# A nanobody against a winged helix-turn-helix regulator

The target is a winged helix-turn-helix transcriptional regulator from Carnobacteriaceae.

Target sequence: MKHSHKLSDAIHILLYIEVFCEDKRITSTDIAESINTNPALVRQIMSQLKKANLIETKQGSAKPRLLKSSKDITLFDIFQAIHEESLLEIDKNTNKECPLGNTIQTVLTSTYREIENSAFNKMKEIFLIDLKNAIDKLI

Starting nanobody, numbered sequentially like the target: QVQLVESGGGLVQAGDSLRLSCAASGRNLHFLIMGWFRQAPGKERERVASIKTVSNSTDYADSVKGRFTISRDNAKRTLYLQMNTLKPEDTAVYYCAAARIKGNWYWGQGTQVTVSS

The two are predicted to dock like this:
Amino acid sequence: MKHSHKLSDAIHILLYIEVFCEDKRITSTDIAESINTNPALVRQIMSQLKKANLIETKQGSAKPRLLKSSKDITLFDIFQAIHEESLLEIDKNTNKECPLGNTIQTVLTSTYREIENSAFNKMKEIFLIDLKNAIDKLI
Amino acid sequence: QVQLVESGGGLVQAGDSLRLSCAASGRNLHFLIMGWFRQAPGKERERVASIKTVSNSTDYADSVKGRFTISRDNAKRTLYLQMNTLKPEDTAVYYCAAARIKGNWYWGQGTQVTVSS
Repeated sequence: MKHSHKLSDAIHILLYIEVFCEDKRITSTDIAESINTNPALVRQIMSQLKKANLIETKQGSAKPRLLKSSKDITLFDIFQAIHEESLLEIDKNTNKECPLGNTIQTVLTSTYREIENSAFNKMKEIFLIDLKNAIDKLI
Repeated sequence: QVQLVESGGGLVQAGDSLRLSCAASGRNLHFLIMGWFRQAPGKERERVASIKTVSNSTDYADSVKGRFTISRDNAKRTLYLQMNTLKPEDTAVYYCAAARIKGNWYWGQGTQVTVSS
């Protein structure tokens, strides 16, 4: 399974914007330093969040803000915004000339969908505000 | 890189009020916690008040509760300490402090507050 930090980075970006939205400037460089990543990746994720109507940005202003209250943003909303394809991927390179190789992809497709639906239902129950409050307790 | 500069200290009489200001400058001023500390002659530096950026929740030393108020302005570049009903025991050098990580503070140079009877 390929490990991706994109969901974690998207959550981090949204929280950074919410916490610091009243400051004069929030740049992709500032956020990238906080995540320990490059500003280009931050800008890519912010573009996806903007297309999903989770944030707004003004041309040249470095003043992003949330378009929805953090009480109304679920982890599932964020997952969808960053265009993750799936939580589980099937090995498409199995030998389809073998009886097991031919059928395993069909069986795993159904099984993986059931597992993913349970995970997505859980993501719909977790809100950005819940993560913000948990962070506040730790600092 | 990060500079914190305090102002507003001075000599006052017991019962008076003072408002301390802390101006922050630098490239990235996105701190998670800011606060005021003080050090009286011959004593250790102690926390007076702090404010968390995430929740705007405040915390105060028992000796100043109800008398002192920490706040930030909307620009997030200035931290304030409103000190009411000052006592001679409040005499100290007051330091502004800010942190991006718990326990790793940037410090100002301090401003003297002297409260006479």

All structures, and all judgments of whether an edit helps or harms binding, are computed rather than measured.

## CDR2 at position 53

Round 1 makes the nanobody edit Thr53→Arg, where threonine rests against the target's Val19 and Phe20. The predicted effect on binding is neutral, so the starting design remains the baseline. Arginine keeps both contacts, hydrogen-bonds to the Val19 backbone and forms a salt bridge with the target's Asp23. The cost of ordering a long, flexible side chain may offset these gains.

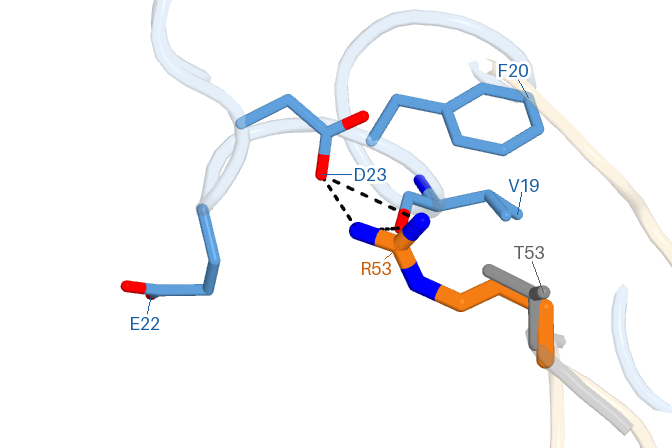
Thr53→Arg, with the old side chain in gray, the new one in orange and the target's Val19, Phe20, Glu22 and Asp23 in blue. Throughout, dashed lines are the polar contacts of just the one model drawn; the text counts only contacts that most of the models share.

## CDR3 at position 102

Round 2 tries Lys102→Trp, replacing a lysine that only grazes the target's Leu138. The variant is predicted to be strongly affinity-lowering and is dropped. It yields no reliable binding pose, so the cause is uncertain, though a bulky, uncharged ring may not suit this spot.

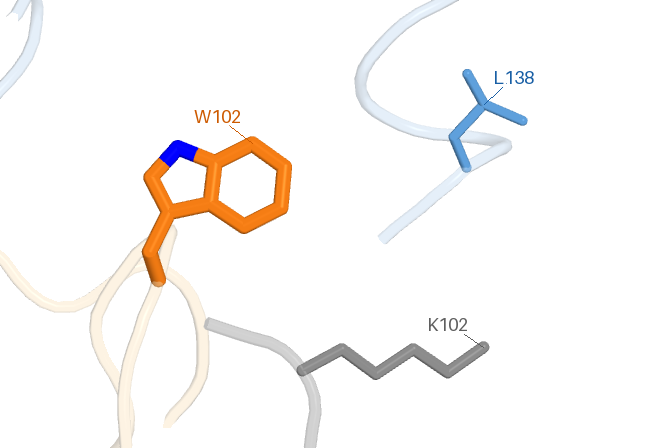
Lys102→Trp laid onto the earlier design's pose, with the target's Leu138.

Round 3 replaces the same loosely engaged lysine through Lys102→Arg. For predicted binding, the edit is beneficial, and it enters the baseline. Arginine hydrogen-bonds to the backbone of the target's Glu33 and lies against Ser34 and Asn36. The nanobody's Ile101 also gains the target's Tyr16, while its Val54 loses the target's Ile139. Since the charge is unchanged, the broader, hydrogen-bonding guanidinium group probably explains the gain.

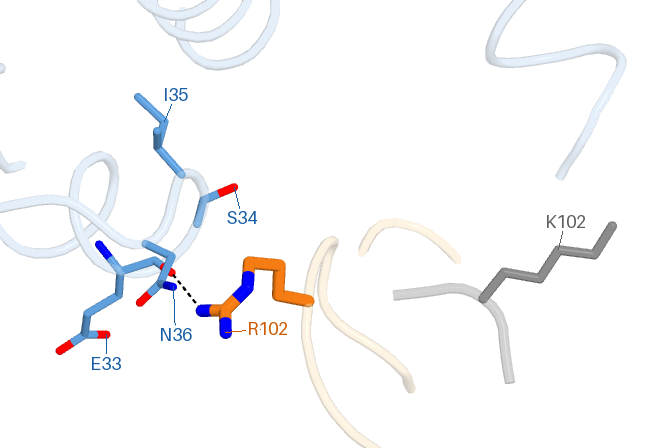
Lys102→Arg by the target's Glu33, Ser34, Ile35 and Asn36, with the old binder laid onto the new pose.

In round 4, Arg102→Ser shortens the side chain that reaches the target's Glu33, Ser34 and Asn36. The computed call is strongly unfavorable, and arginine stays. Serine makes only a hydrogen bond to the Ser34 backbone. A new salt bridge from the nanobody's Arg100 to Glu33 apparently cannot make up for the lost reach.

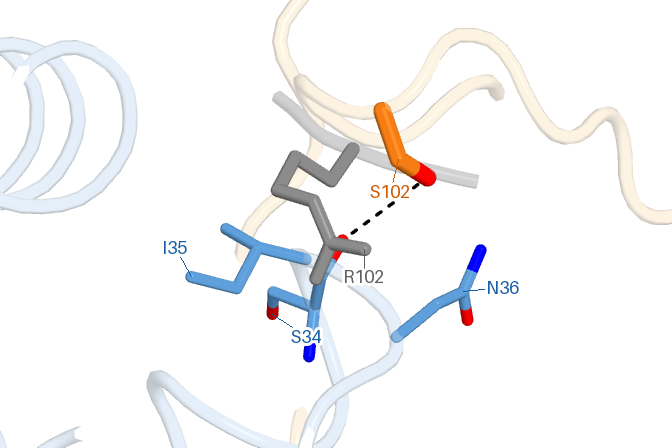
Arg102→Ser by the target's Ser34, Ile35 and Asn36, with the old binder laid onto the new pose.

## CDR1 and CDR2 around the target's Tyr16 and Phe20

Round 5 brings Phe31→Pro to CDR1, where phenylalanine just brushes the target's Phe20. The variant is predicted to lower affinity sharply and is set aside. No dependable pose emerges. Losing so slight a contact explains little, which suggests that Phe31 supports the loop's shape.

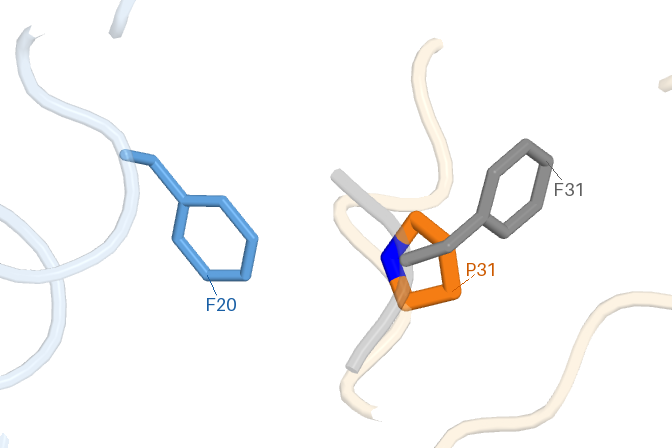
Phe31→Pro near the target's Phe20.

Round 6 tests Thr53→Ile at the CDR2 contact with the target's Val19 and Phe20. The edit is detrimental to modelled binding and is not kept. Isoleucine holds no lasting contact with the target, and the nanobody's Arg102 loses the target's Ser34. Despite the hydrophobic neighbors, a larger branched side chain may fit less well than threonine or flexible arginine.

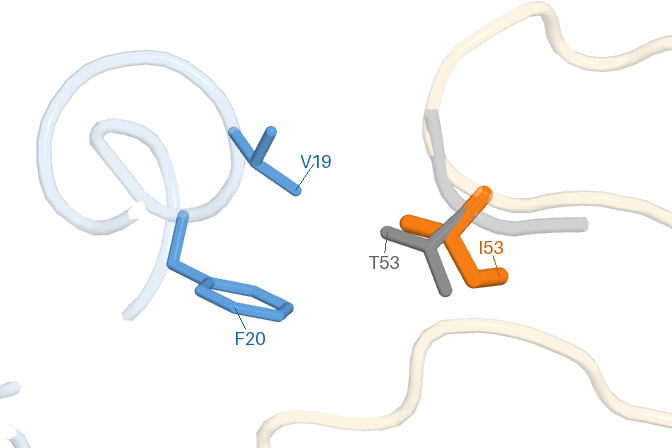
Thr53→Ile beside the target's Val19 and Phe20.

Round 7 makes His30→Tyr in CDR1. Histidine hydrogen-bonds to the target's Tyr16 and the backbone of Arg25, and nestles among Tyr16, Phe20, Asp23, Ile26 and Asp30. The predicted verdict is strongly unfavorable, so histidine stays. The variant cannot be placed on the target with confidence. Tyrosine is probably too long for this site and unable to reproduce the imidazole's hydrogen bonds.

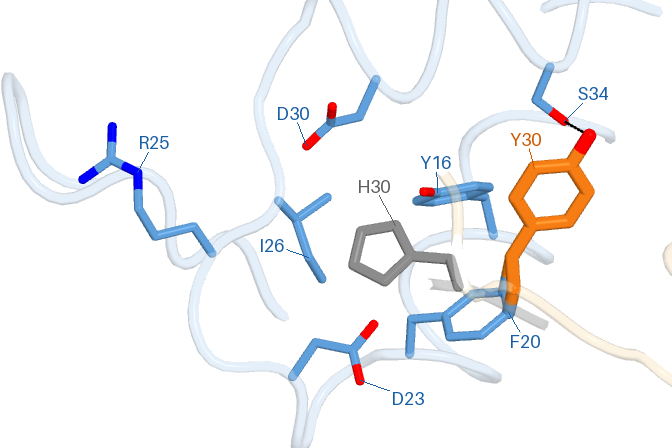
His30→Tyr among the target's Tyr16, Phe20, Asp23, Arg25, Ile26, Asp30 and Ser34.

Round 8 applies Phe31→Leu to the residue that skims the target's Phe20. The variant is computed to be strongly affinity-lowering and is discarded. Again there is no trustworthy pose. Leucine is hydrophobic and lacks proline's backbone constraint, so the aromatic ring itself may be what the loop needs.

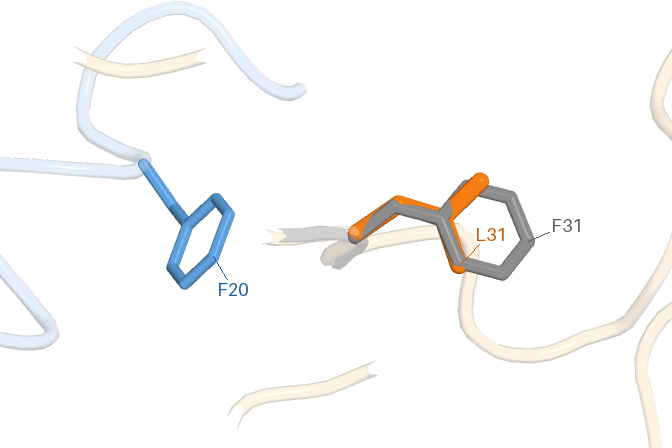
Phe31→Leu near the target's Phe20.

In round 9, Asn28→Arg replaces a CDR1 residue that touches and hydrogen-bonds to the target's Asp30. For predicted binding, this is highly detrimental, and the baseline stands. Arginine instead forms a salt bridge with the target's Glu33. Other contacts appear, including one from the nanobody's His30 to the target's Asp23, but the nanobody's Arg27 loses its salt bridge to Asp30, and Ile101 and Arg102 lose the target's Tyr16 and Ser34, respectively. The new charge pair seems to disrupt more than it adds.

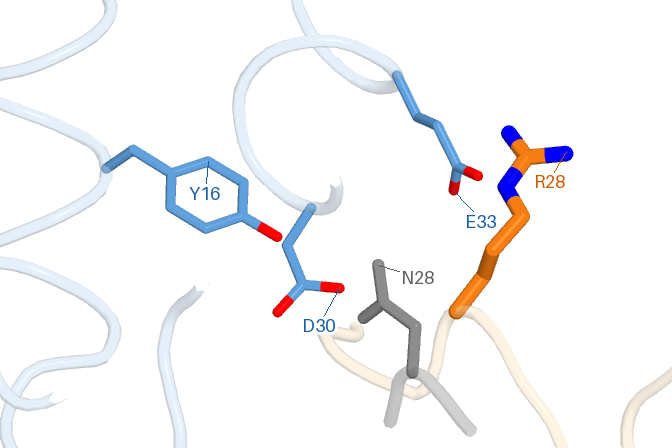
Asn28→Arg with the target's Tyr16, Asp30 and Glu33.

Round 10 tries Thr53→Tyr, again where threonine meets the target's Val19 and Phe20. The computed assessment is strongly unfavorable, and threonine is retained. Tyrosine touches Phe20 alone. Like isoleucine, it gives up Val19, suggesting that rigid bulk fits poorly where arginine can bend into place.

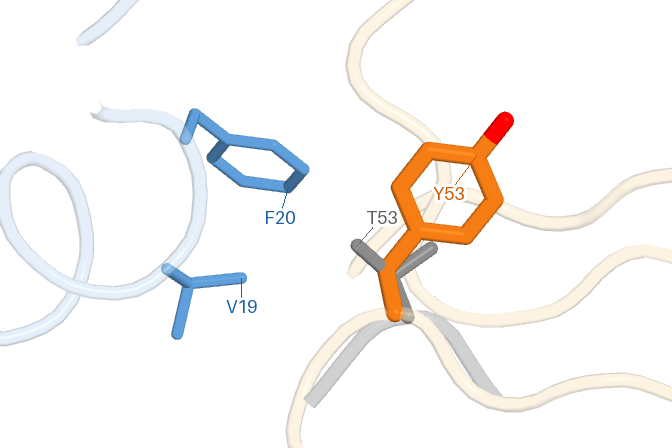
Thr53→Tyr beside the target's Val19 and Phe20.

## CDR2 at position 54

Round 11 makes Val54→Ile, where valine sits against the target's Val19, Lys132 and Asp136. The variant is predicted to be affinity-enhancing and becomes the baseline, carrying Arg102 with it. Isoleucine keeps those contacts and adds the target's Ile135, so its extra carbon probably fills a small hydrophobic gap. The nanobody also gains hydrogen bonds from Asn28 to the target's Tyr16 and from the Ser55 backbone to Asp136.

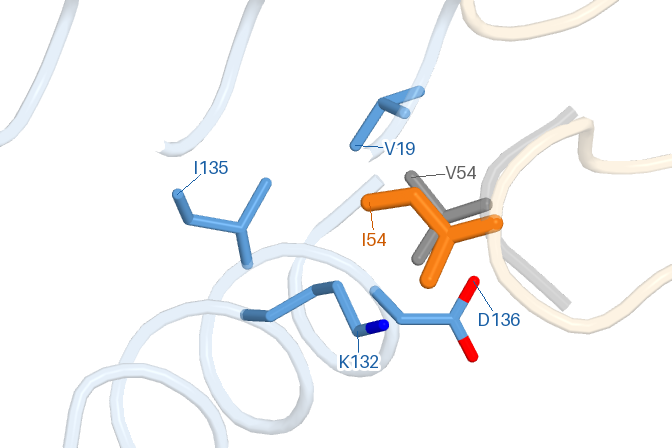
Val54→Ile among the target's Val19, Lys132, Ile135 and Asp136.

## CDR1 at positions 30 and 29

Round 12 repeats His30→Tyr on the new baseline, where histidine still bonds to the target's Tyr16 and Arg25 backbone. The edit is highly detrimental to predicted binding and is rejected. The pose is once more unresolved, so Ile54 evidently does not compensate.

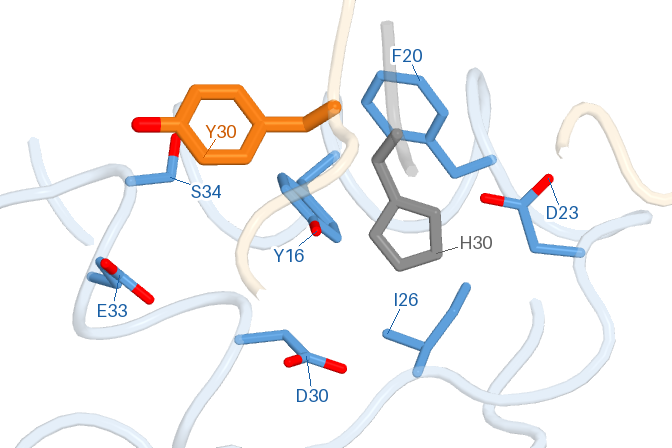
His30→Tyr among the target's Tyr16, Phe20, Asp23, Ile26, Asp30, Glu33 and Ser34.

Round 13 removes that side chain and its network with His30→Gly. The modelled call is strongly unfavorable, leaving the baseline unchanged. Glycine only skims the target's Phe20 and Ser34. A few contacts form elsewhere, but the nanobody's Ile54 loses the target's Ile135, and Arg102 loses Asn36. Together with tyrosine, this suggests that the site needs histidine's particular size and polarity.

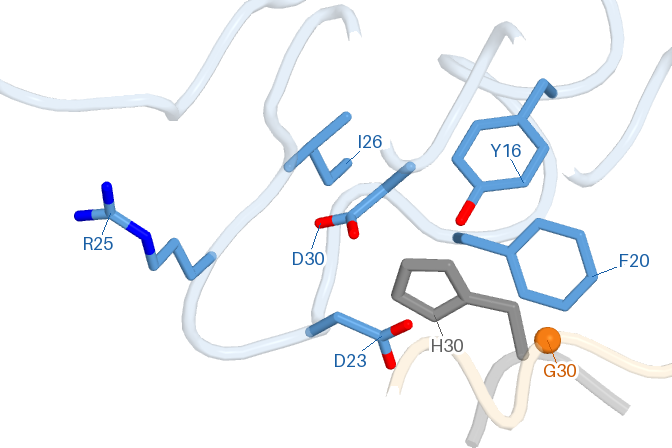
His30→Gly among the target's Tyr16, Phe20, Asp23, Arg25, Ile26 and Asp30.

Round 14 tests Leu29→Arg at a position with no persistent target contact. The variant is predicted to weaken affinity greatly and is dropped. Arginine makes no lasting contact either, so the interface does not explain the result. Leucine may anchor CDR1 to the nanobody's core, where a charge would be costly.

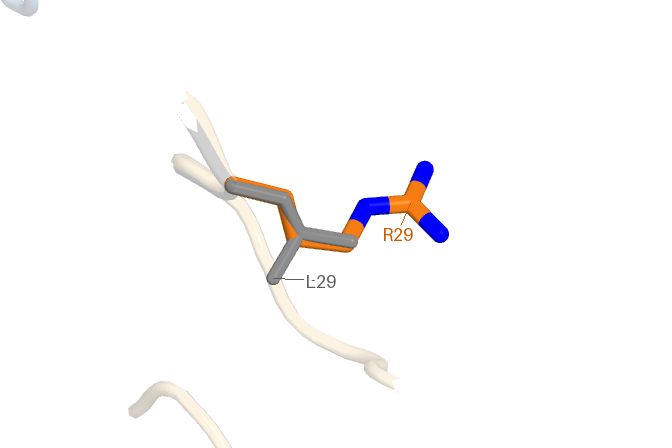
Leu29→Arg, with no target residue close enough to be drawn.

## CDR2 at the target's C-terminal end

In round 15, Lys52→Tyr replaces a lysine that hydrogen-bonds to the backbone of the target's Asp136 and Ile139 and leans on Ile139. For computed binding, the edit is highly detrimental, and lysine stays. No convincing pose is found. Lysine's ammonium group plausibly suits the exposed backbone oxygens at this helix end in a way that tyrosine cannot.

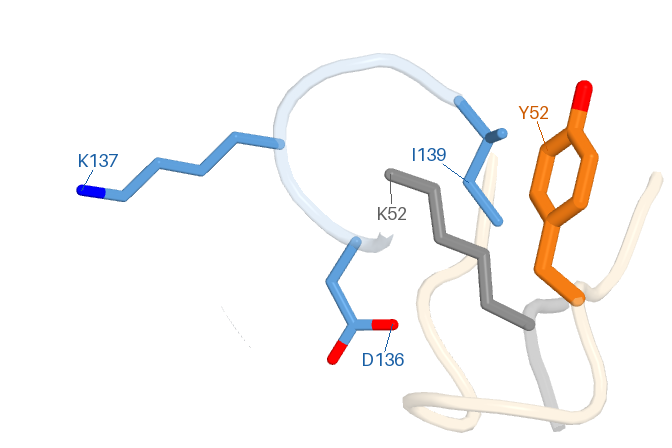
Lys52→Tyr by the target's Asp136, Lys137 and Ile139.

Round 16 makes Ser55→Asp, where serine hydrogen-bonds to the target's Asp136 through both side chain and backbone. The prediction is strongly unfavorable, and the edit is not adopted. Both bonds vanish, and two negative charges now sit close together, probably repelling. The nanobody's Lys52 gains a salt bridge to Asp136, but the two contacts from its Asn28 and Ile54 to the target's Tyr16 and Ile135 are lost.

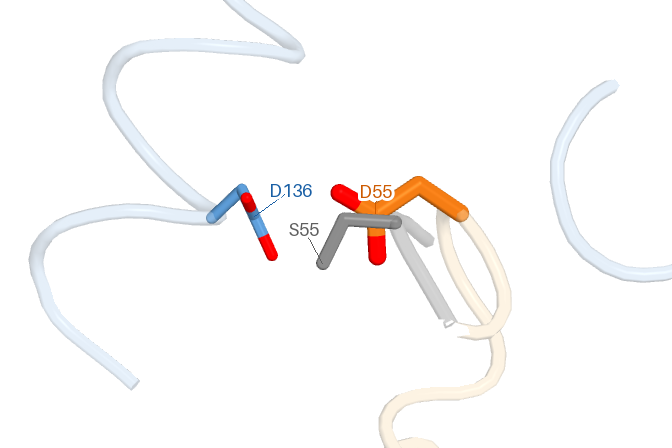
Ser55→Asp next to the target's Asp136.

Round 17 applies Ser55→Pro to the same partner of the target's Asp136. The variant is predicted to be strongly affinity-lowering, so serine remains. Proline touches Asp136 but has neither a hydroxyl nor a backbone NH to donate. The nanobody's Lys52 again pairs with Asp136, while Ile54 loses both that residue and the target's Ile135. Losing serine's hydrogen bonds is the likely common cause in both variants.

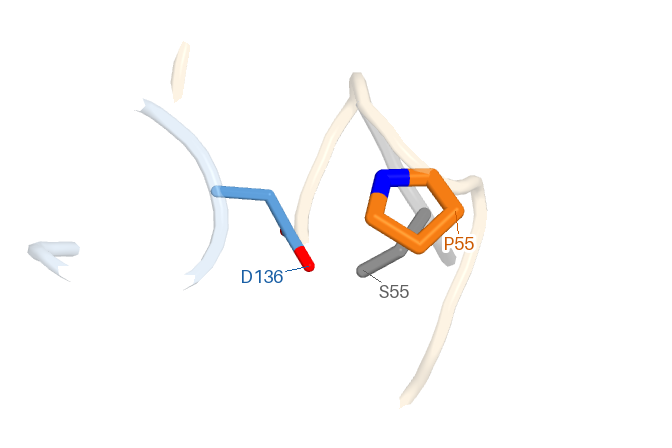
Ser55→Pro next to the target's Asp136.

## What this target wants

The best design combines Lys102→Arg and Val54→Ile. It is predicted to bind far better than the starting nanobody, with a confidently modelled interface.

Final sequence: QVQLVESGGGLVQAGDSLRLSCAASGRNLHFLIMGWFRQAPGKERERVASIKTISNSTDYADSVKGRFTISRDNAKRTLYLQMNTLKPEDTAVYYCAAARIRGNWYWGQGTQVTVSS

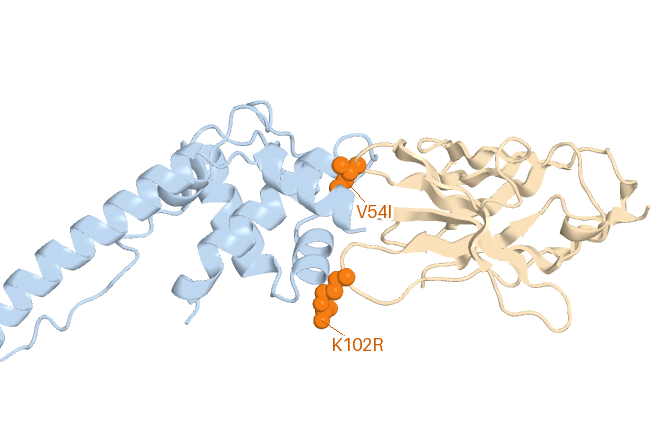
The final complex, with the target in pale blue, the nanobody in pale orange and the side chains from Val54→Ile and Lys102→Arg as orange spheres.

In CDR1, the predictions favor histidine at 30, hydrogen-bonded to the target's Tyr16 and Arg25 backbone, and the compact, polar Asn28 by the target's Tyr16 and Asp30. The nanobody's Arg27 pairs with the target's Asp30 and Glu33, and its Leu32 touches Phe20 and Ile139, though neither position was varied.

In CDR2, they favor lysine at 52 for the target's terminal backbone, isoleucine at 54 against its Val19 and Ile135, and serine at 55 as a donor to its Asp136. Position 53 accepts threonine or arginine. In CDR3, they favor arginine at 102, reaching the target's Ser34 and Asn36, alongside the untested Ile101 on the target's Tyr16.

The predictions argue against large aromatics at nanobody positions 30, 52, 53 and 102, isoleucine at 53, arginine at 28, truncation at 30 or 102, and an acid or proline at 55. They also favor keeping Leu29 and Phe31, which seem to matter despite making little or no contact with the target.